A tryptophan sat on a helix at the edge of a largely hydrophobic site on YigI, a medium/long-chain acyl-CoA thioesterase from Leptospira. Against this site lay a three-helix minibinder of 84 residues, which was altered one mutation at a time. All structures and binding outcomes described here were predicted from computer models of the complex, and none was measured.

Target sequence: MSVSESVTQAWSDMNKMADKMFKEYGLSLELPPKSFQEMKAEFVEFEPPKRLVVRIPYDSRFTNPVGIFQGGMLCTALDNTFGPLSYLAAKRPCVTTDLSTQFFRTFSPKDEYVLIEAKVVSKSPAMMTMQAEVKNPKNKLVAISTTSVLILQESMLKRMTSKQEQED

Starting binder sequence: GKDITLDDLEDLAKKVMKIAKKKEKKSDKKGDKKGKKKLRQLQKMLSYLARMIKEFKKSGKNSPAAKIVIAMFLIILADMLKRL

This is the structural model for those sequences.
């Protein structure tokens, strides 16, 4: 098996294992979320455990009537970036408690994509705060965002995975 | 149904690490700086995954939280590996 074929097989094995693990625990979450997939978002860089970069291509399906990528859709993309980072940083599933975003520039067709760079700012046993910058390919600031997440307790997670306990 | 164990995950991480190191050497010989940087990042992620698995094994728990976090990590790794 060539190196290229070995990489393709490792990719397939990782996806299958991830899917099986989620199905085994009865979570109703799809990972990555359908909105992440629909936006054709890409994980670009992860500097464990505190930094994640995601690319969001321009897409006319998610624009206002004049062709500007809608701010609410950028907020969805931001939440979909903070989510994975929070899981990896907390080493536990998390739920969003707030999301605050300020916009400075439009995301227009000529930009082609934006990069969301998310970072962990602070973490306690119960919650975590993260911040992100959204920049276009010319490295100009499009938006800033701040979020807090609740880090799920083991008892809460067991309720979310009750199907798994029934098998025992 | 057979559960995926932490040992299964550790074995996968080791296999992928070997592949990443071989491909990095090939990219280095070709002078492909961009590909080499991505492969080094992948190796950092794999080292972190291995550490997470060891931490979860020390807890003595095959907990749902551990498997969910590892599954998210695998999804990110797979997405990034796809573009190598």

## Step 1: Ile19 to leucine

The first mutation put leucine in place of Ile19, which lay on the binder's first helix against target Ser6 and Val7. It was predicted neither to help nor to hurt binding. The binder adopted a different pose, in which the leucine had no lasting contact with the target. The starting design remained the running best.

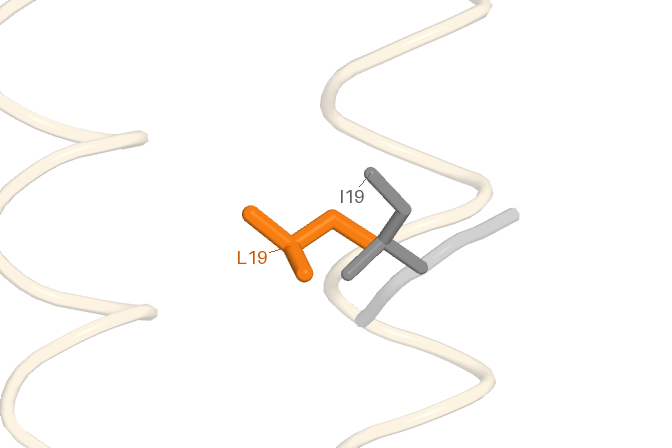
Leucine (orange) in place of Ile19 (gray), with the old binder overlaid on the new pose and no target residue, otherwise blue, near enough to draw. Dashes in these pictures mark polar contacts in a single prediction; the text counts only contacts that most of the models share.

## Step 2: Asp79 to isoleucine

Asp79, on the binder's third helix, rested against target Phe43 and hydrogen-bonded to its backbone. With isoleucine in its place, the binder ended up with weaker predicted binding, and the mutation was dropped. No reliable pose emerged. An isoleucine side chain cannot form hydrogen bonds, so the loss of that polar anchor was a plausible cause.

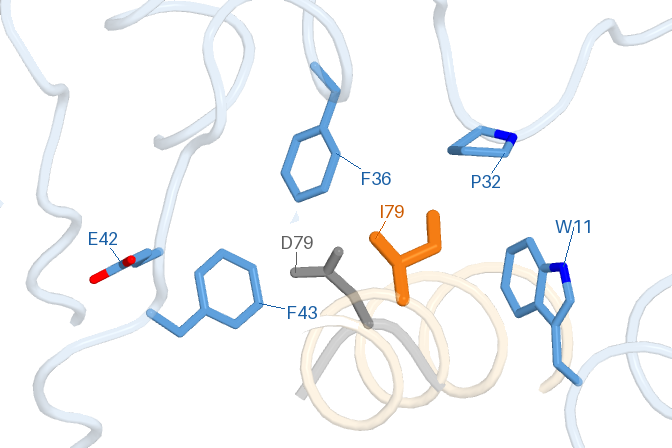
Isoleucine in place of Asp79, with target Trp11, Pro32, Phe36, Glu42 and Phe43.

## Step 3: Ile19 to methionine

Methionine in place of binder Ile19, the neighbor of target Ser6 and Val7, seemed inconsequential for predicted binding and was not kept. As with leucine, the pose changed and the new side chain found no steady partner. Neither result argued for a strict need for isoleucine, although the altered poses blurred the comparison.

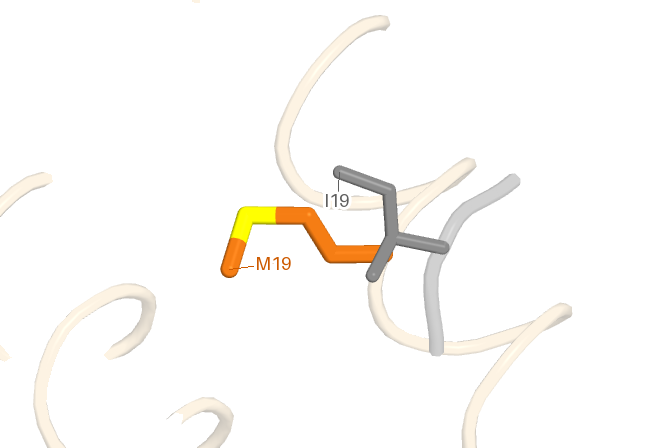
Methionine in place of Ile19, with the old binder overlaid on the new pose and no target residue near enough to draw.

## Step 4: Phe56 to tryptophan

Phe56, on the binder's second helix, only grazed target Lys91. Given tryptophan in its place, the binder was expected to bind about as readily as before. The larger ring made no sustained contact, and binder Met72 lost touch with target Leu31. Extra bulk apparently offered little at this margin, and phenylalanine stayed.

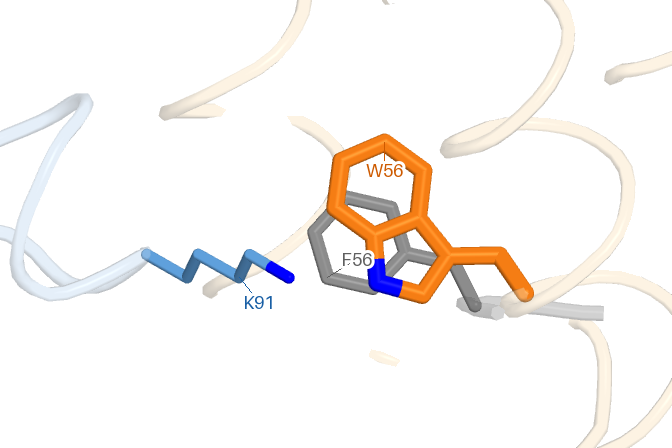
Tryptophan in place of Phe56, with target Lys91.

## Step 5: Leu12 to alanine

Leu12, on the binder's first helix, packed against target Met14 and Met17. The variant with alanine in its place had lower predicted affinity than the running best and was discarded. The complex could not be modeled with confidence. A methyl group was probably too short to cover the methionines.

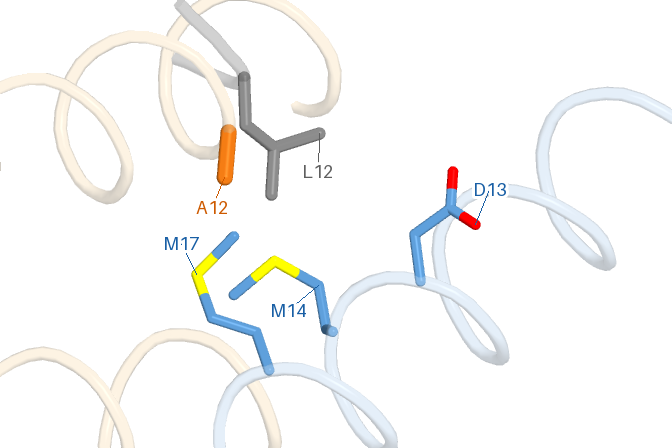
Alanine in place of Leu12, with target Asp13, Met14 and Met17.

## Step 6: Ala78 to aspartate

Ala78, on the binder's third helix, touched target Trp11 and Met14, and its backbone hydrogen-bonded to Trp11. The model suggested that aspartate in its place left affinity about where it was. The binder took another pose, with no stable contact for the aspartate, so the result did not show that this nonpolar patch could accept a charge. Alanine was retained.

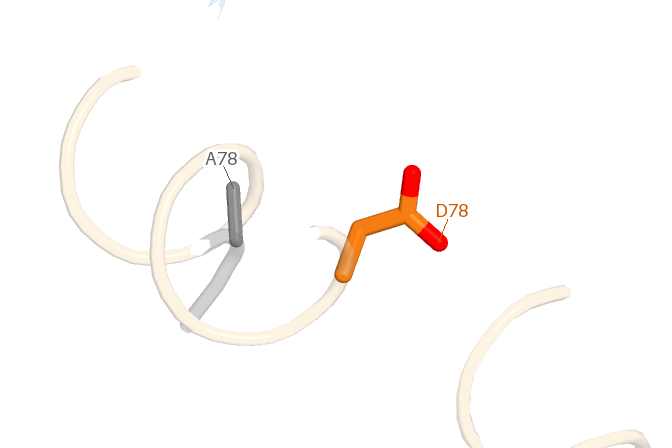
Aspartate in place of Ala78, with the old binder overlaid on the new pose and no target residue near enough to draw.

## Step 7: Tyr48 to phenylalanine

Tyr48, on the binder's second helix, lay against target Pro48, Pro49 and Lys91. Phenylalanine in its place was evaluated and, by prediction, hurt binding. The variant had no dependable pose and was set aside. Only the hydroxyl had been removed, which suggested a role for that group, but the starting contacts did not reveal one.

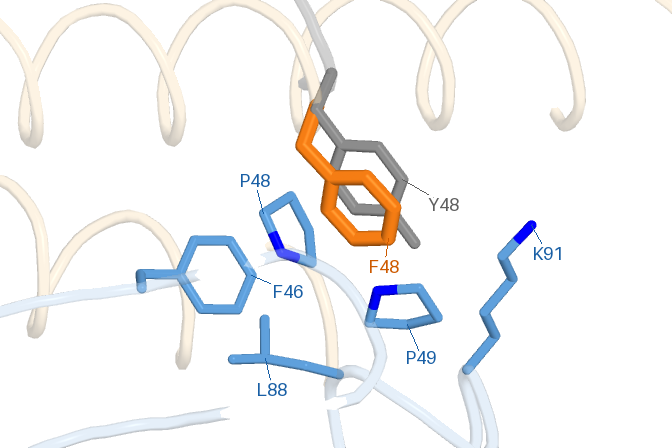
Phenylalanine in place of Tyr48, with target Phe46, Pro48, Pro49, Leu88 and Lys91.

## Step 8: Leu12 to lysine

As for lysine in place of binder Leu12, which covered target Met14 and Met17, predicted binding ended up much as before. The pose changed, and the lysine held no steady contact. Its long chain may have preserved some bulk that alanine lacked, but the contacts did not explain the difference. Leucine stayed.

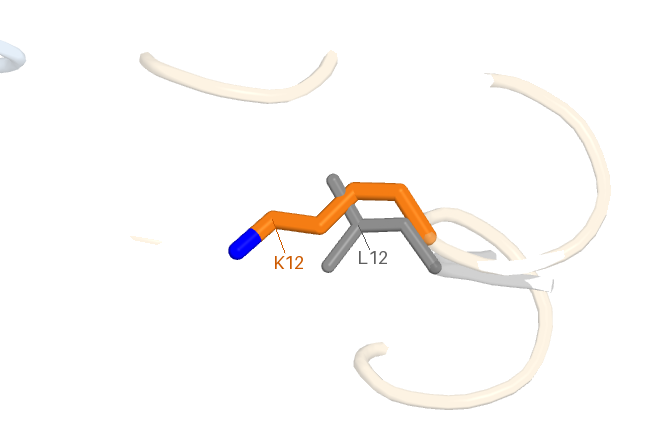
Lysine in place of Leu12, with the old binder overlaid on the new pose and no target residue near enough to draw.

## Step 9: Leu46 to isoleucine

Leu46, on the binder's second helix, merely brushed target Met14. Isoleucine in its place appeared unfavorable to predicted binding and was rejected. The model settled on no trustworthy pose. So faint a contact hardly accounted for this; isoleucine, which branches close to the backbone, may have disturbed the binder's own helix packing.

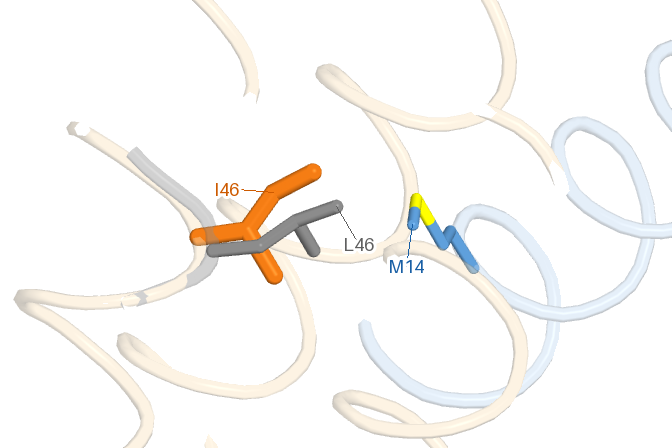
Isoleucine in place of Leu46, overlaid on the earlier design's pose, with target Met14.

## Step 10: Ala71 to leucine

Ala71, on the binder's third helix, faced target Ala18 and Phe22. Carrying leucine in its place, the binder was predicted to bind more readily, and this variant became the running best. The leucine kept those neighbors and reached target Met21 as well. It probably filled nonpolar space that alanine had left open, outweighing the contacts lost between binder Ile68 and target Leu27 and between binder Leu81 and target Val7.

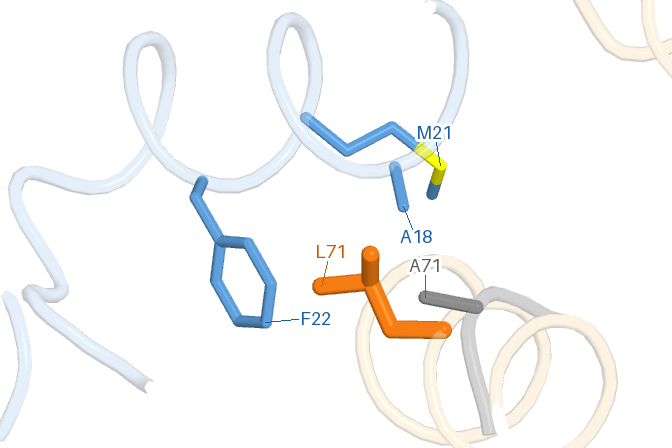
Leucine in place of Ala71, with target Ala18, Met21 and Phe22.

## Step 11: Ile76 to arginine

Ile76, on the binder's third helix, packed against target Phe43. With arginine in its place, computed affinity was far lower than that of the running best, and the mutation was abandoned. No convincing pose was found. Burying a long, charged side chain in such hydrophobic surroundings was probably too costly.

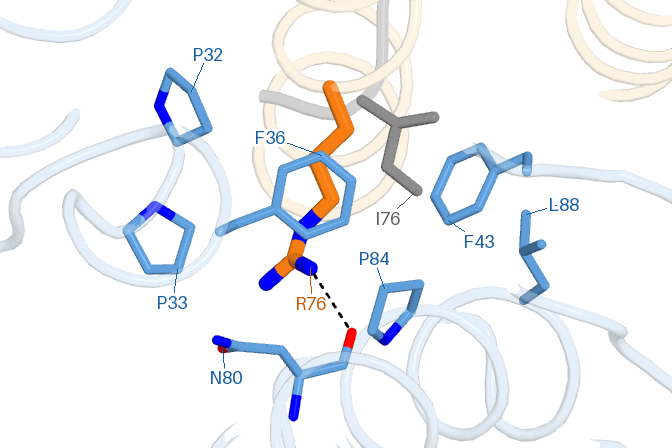
Arginine in place of Ile76, with target Pro32, Pro33, Phe36, Phe43, Asn80, Pro84 and Leu88.

## Step 12: Asp3 to serine

Asp3, in the binder's opening loop, lay against target Glu24, which carried the same charge. The model suggested that serine in its place left affinity lower than before. The binder moved to a different pose, and the serine made no lasting contact. Removing a likely repulsion might have been expected to help, and the contacts did not explain the decline. Aspartate remained.

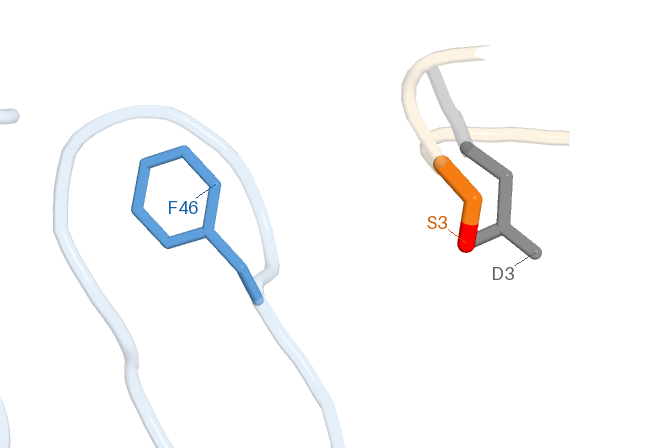
Serine in place of Asp3, with the old binder overlaid on the new pose and target Phe46 drawn.

## Step 13: Ala78 to leucine

In the running best, binder Ala78 made only glancing contact with target Trp11 and Met14. Leucine in its place was evaluated and was predicted to help binding greatly, so it was carried forward alongside Leu71. It packed against target Ala10, Trp11 and Met14, apparently supplying the nonpolar reach that both alanine and aspartate lacked.

The wider interface adjusted too. Among the changes, binder Lys67 gained a hydrogen bond to target Tyr25, while binder Tyr48 lost one to the backbone of target Leu88.

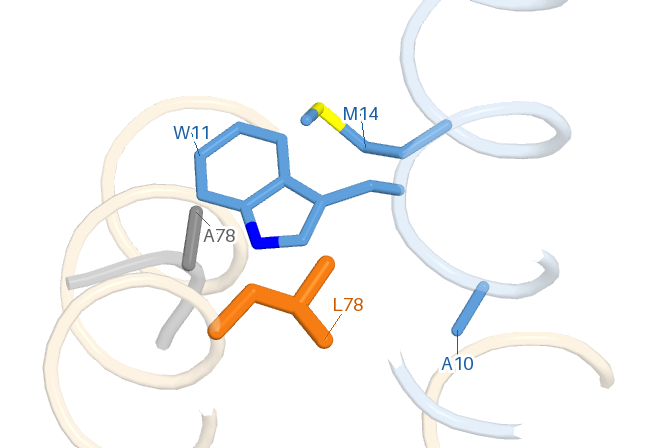
Leucine in place of Ala78, with the old binder overlaid on the new pose and target Ala10, Trp11 and Met14 drawn.

## Step 14: Ile75 to tryptophan

Ile75, on the binder's third helix, touched target Met14, Leu31 and Pro32. With tryptophan in its place, the binder ended up binding better in the model, and the variant became the running best. The indole ring kept those partners and added target Trp11, Pro33, Phe36, Phe43 and Pro84. This pocket of aromatic rings and prolines seemingly had room for a broad, flat side chain that isoleucine could not match. Nearby, binder Leu71 lost contact with target Met14 and Ala18.

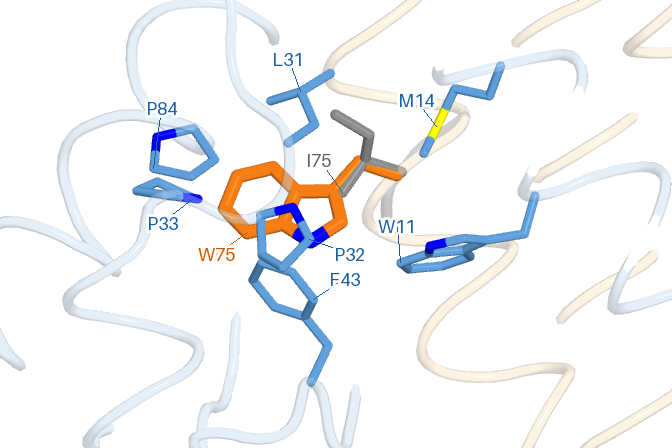
Tryptophan in place of Ile75, with target Trp11, Met14, Leu31, Pro32, Pro33, Phe43 and Pro84.

## Step 15: Ala50 to isoleucine

Ala50, on the binder's second helix, had no steady contact with the target. Isoleucine in its place seemed to make little difference to predicted binding and was not adopted. It too stayed clear of the target, while contact with target Leu88 passed from binder Val69 to Ile76. Added hydrophobic bulk presumably needed a surface to meet.

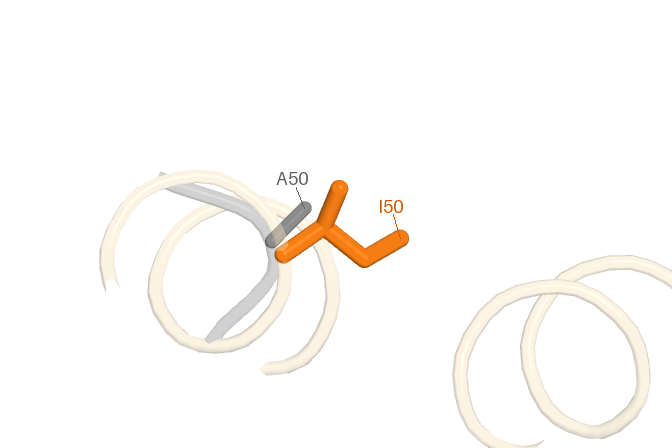
Isoleucine in place of Ala50, with no target residue near enough to draw.

## Step 16: Glu55 to glutamine

Glu55, on the binder's second helix, formed a salt bridge with target Lys91. Bearing glutamine in its place, the binder was expected to bind much as before. The neutral amide kept no steady contact, so the salt bridge probably contributed little, as is common for charge pairs exposed to water. The running best was unchanged.

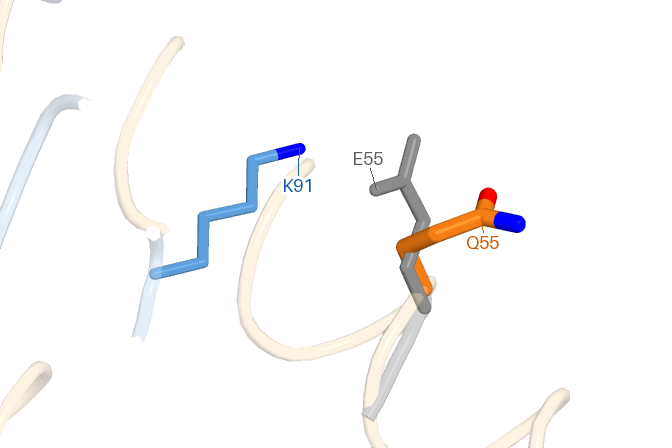
Glutamine in place of Glu55, with target Lys91.

## Step 17: Met45 to isoleucine

Met45, on the binder's second helix, lay against target Phe46 and Pro48. The variant with isoleucine in its place had much lower predicted affinity than the running best and was discarded. The isoleucine touched target Phe43 and Phe46 but not Pro48. Binder Tyr48 also lost target Pro49, and binder Ile4 and Leu9 lost contacts with target Glu24 and Met17, respectively. The shorter, branched side chain may have changed how the whole binder was seated.

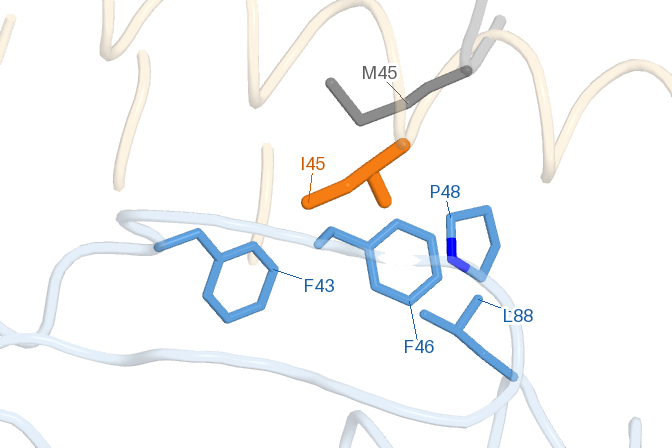
Isoleucine in place of Met45, with target Phe43, Phe46, Pro48 and Leu88.

## Step 18: Asp79 to phenylalanine

Binder Asp79 now touched target Trp11 and Phe43 and still hydrogen-bonded to the Phe43 backbone. The model suggested that phenylalanine in its place lowered affinity, so aspartate was kept. The ring packed against target Trp11, Glu42 and Phe43, but the hydrogen bond vanished, as did the one from binder Arg83 to the same target residue. Together with the isoleucine result, this implied that nonpolar packing could not replace the polar anchor.

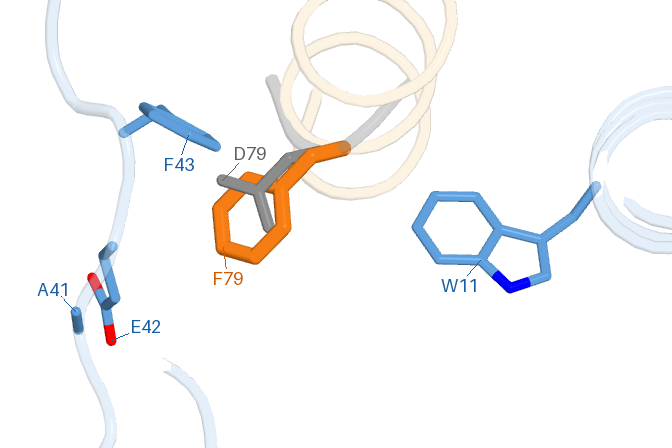
Phenylalanine in place of Asp79, with target Trp11, Ala41, Glu42 and Phe43.

## What the predictions favored

The best design overall carried leucine in place of Ala71, tryptophan in place of Ile75 and leucine in place of Ala78. Its interface was modeled with confidence, and its predicted binding was far better than that of the starting design.

Final binder sequence: GKDITLDDLEDLAKKVMKIAKKKEKKSDKKGDKKGKKKLRQLQKMLSYLARMIKEFKKSGKNSPAAKIVILMFLWILLDMLKRL

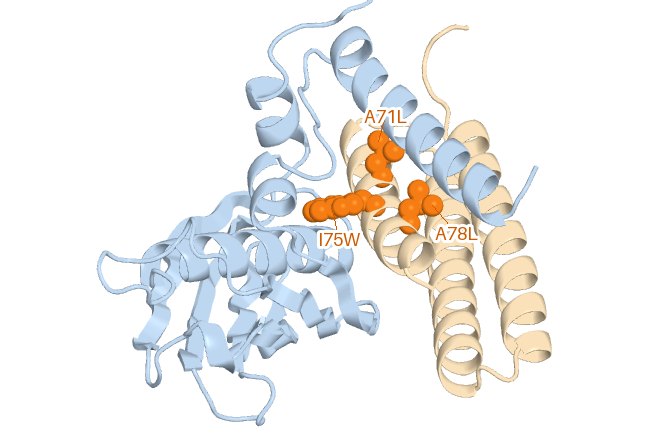
The final complex, with the target in pale blue, the binder in pale orange and the side chains that differ from the start as orange spheres.

The predictions favored a binder whose third helix filled the target's hydrophobic site with large nonpolar side chains. Leucine suited position 71, finally beside target Met17, Met21 and Leu29, and position 78, against target Ala10, Trp11 and Met14. Between them, tryptophan at position 75 occupied the aromatic, proline-lined pocket. Position 76 favored isoleucine over a charged arginine, whereas position 79 favored aspartate, able to hydrogen-bond to the backbone of target Phe43.

On the binder's supporting helices, the models favored keeping Leu12 over the target's methionines and Met45 and Tyr48 near the target's Pro48. Mutations at binder positions 19, 50, 55 and 56 made little predicted difference. The changes to avoid were shrinking binder Leu12 to alanine, placing isoleucine at 45 or 46, removing the Tyr48 hydroxyl, exchanging Asp3 for serine, putting arginine at 76 and trading Asp79 for a hydrophobic residue.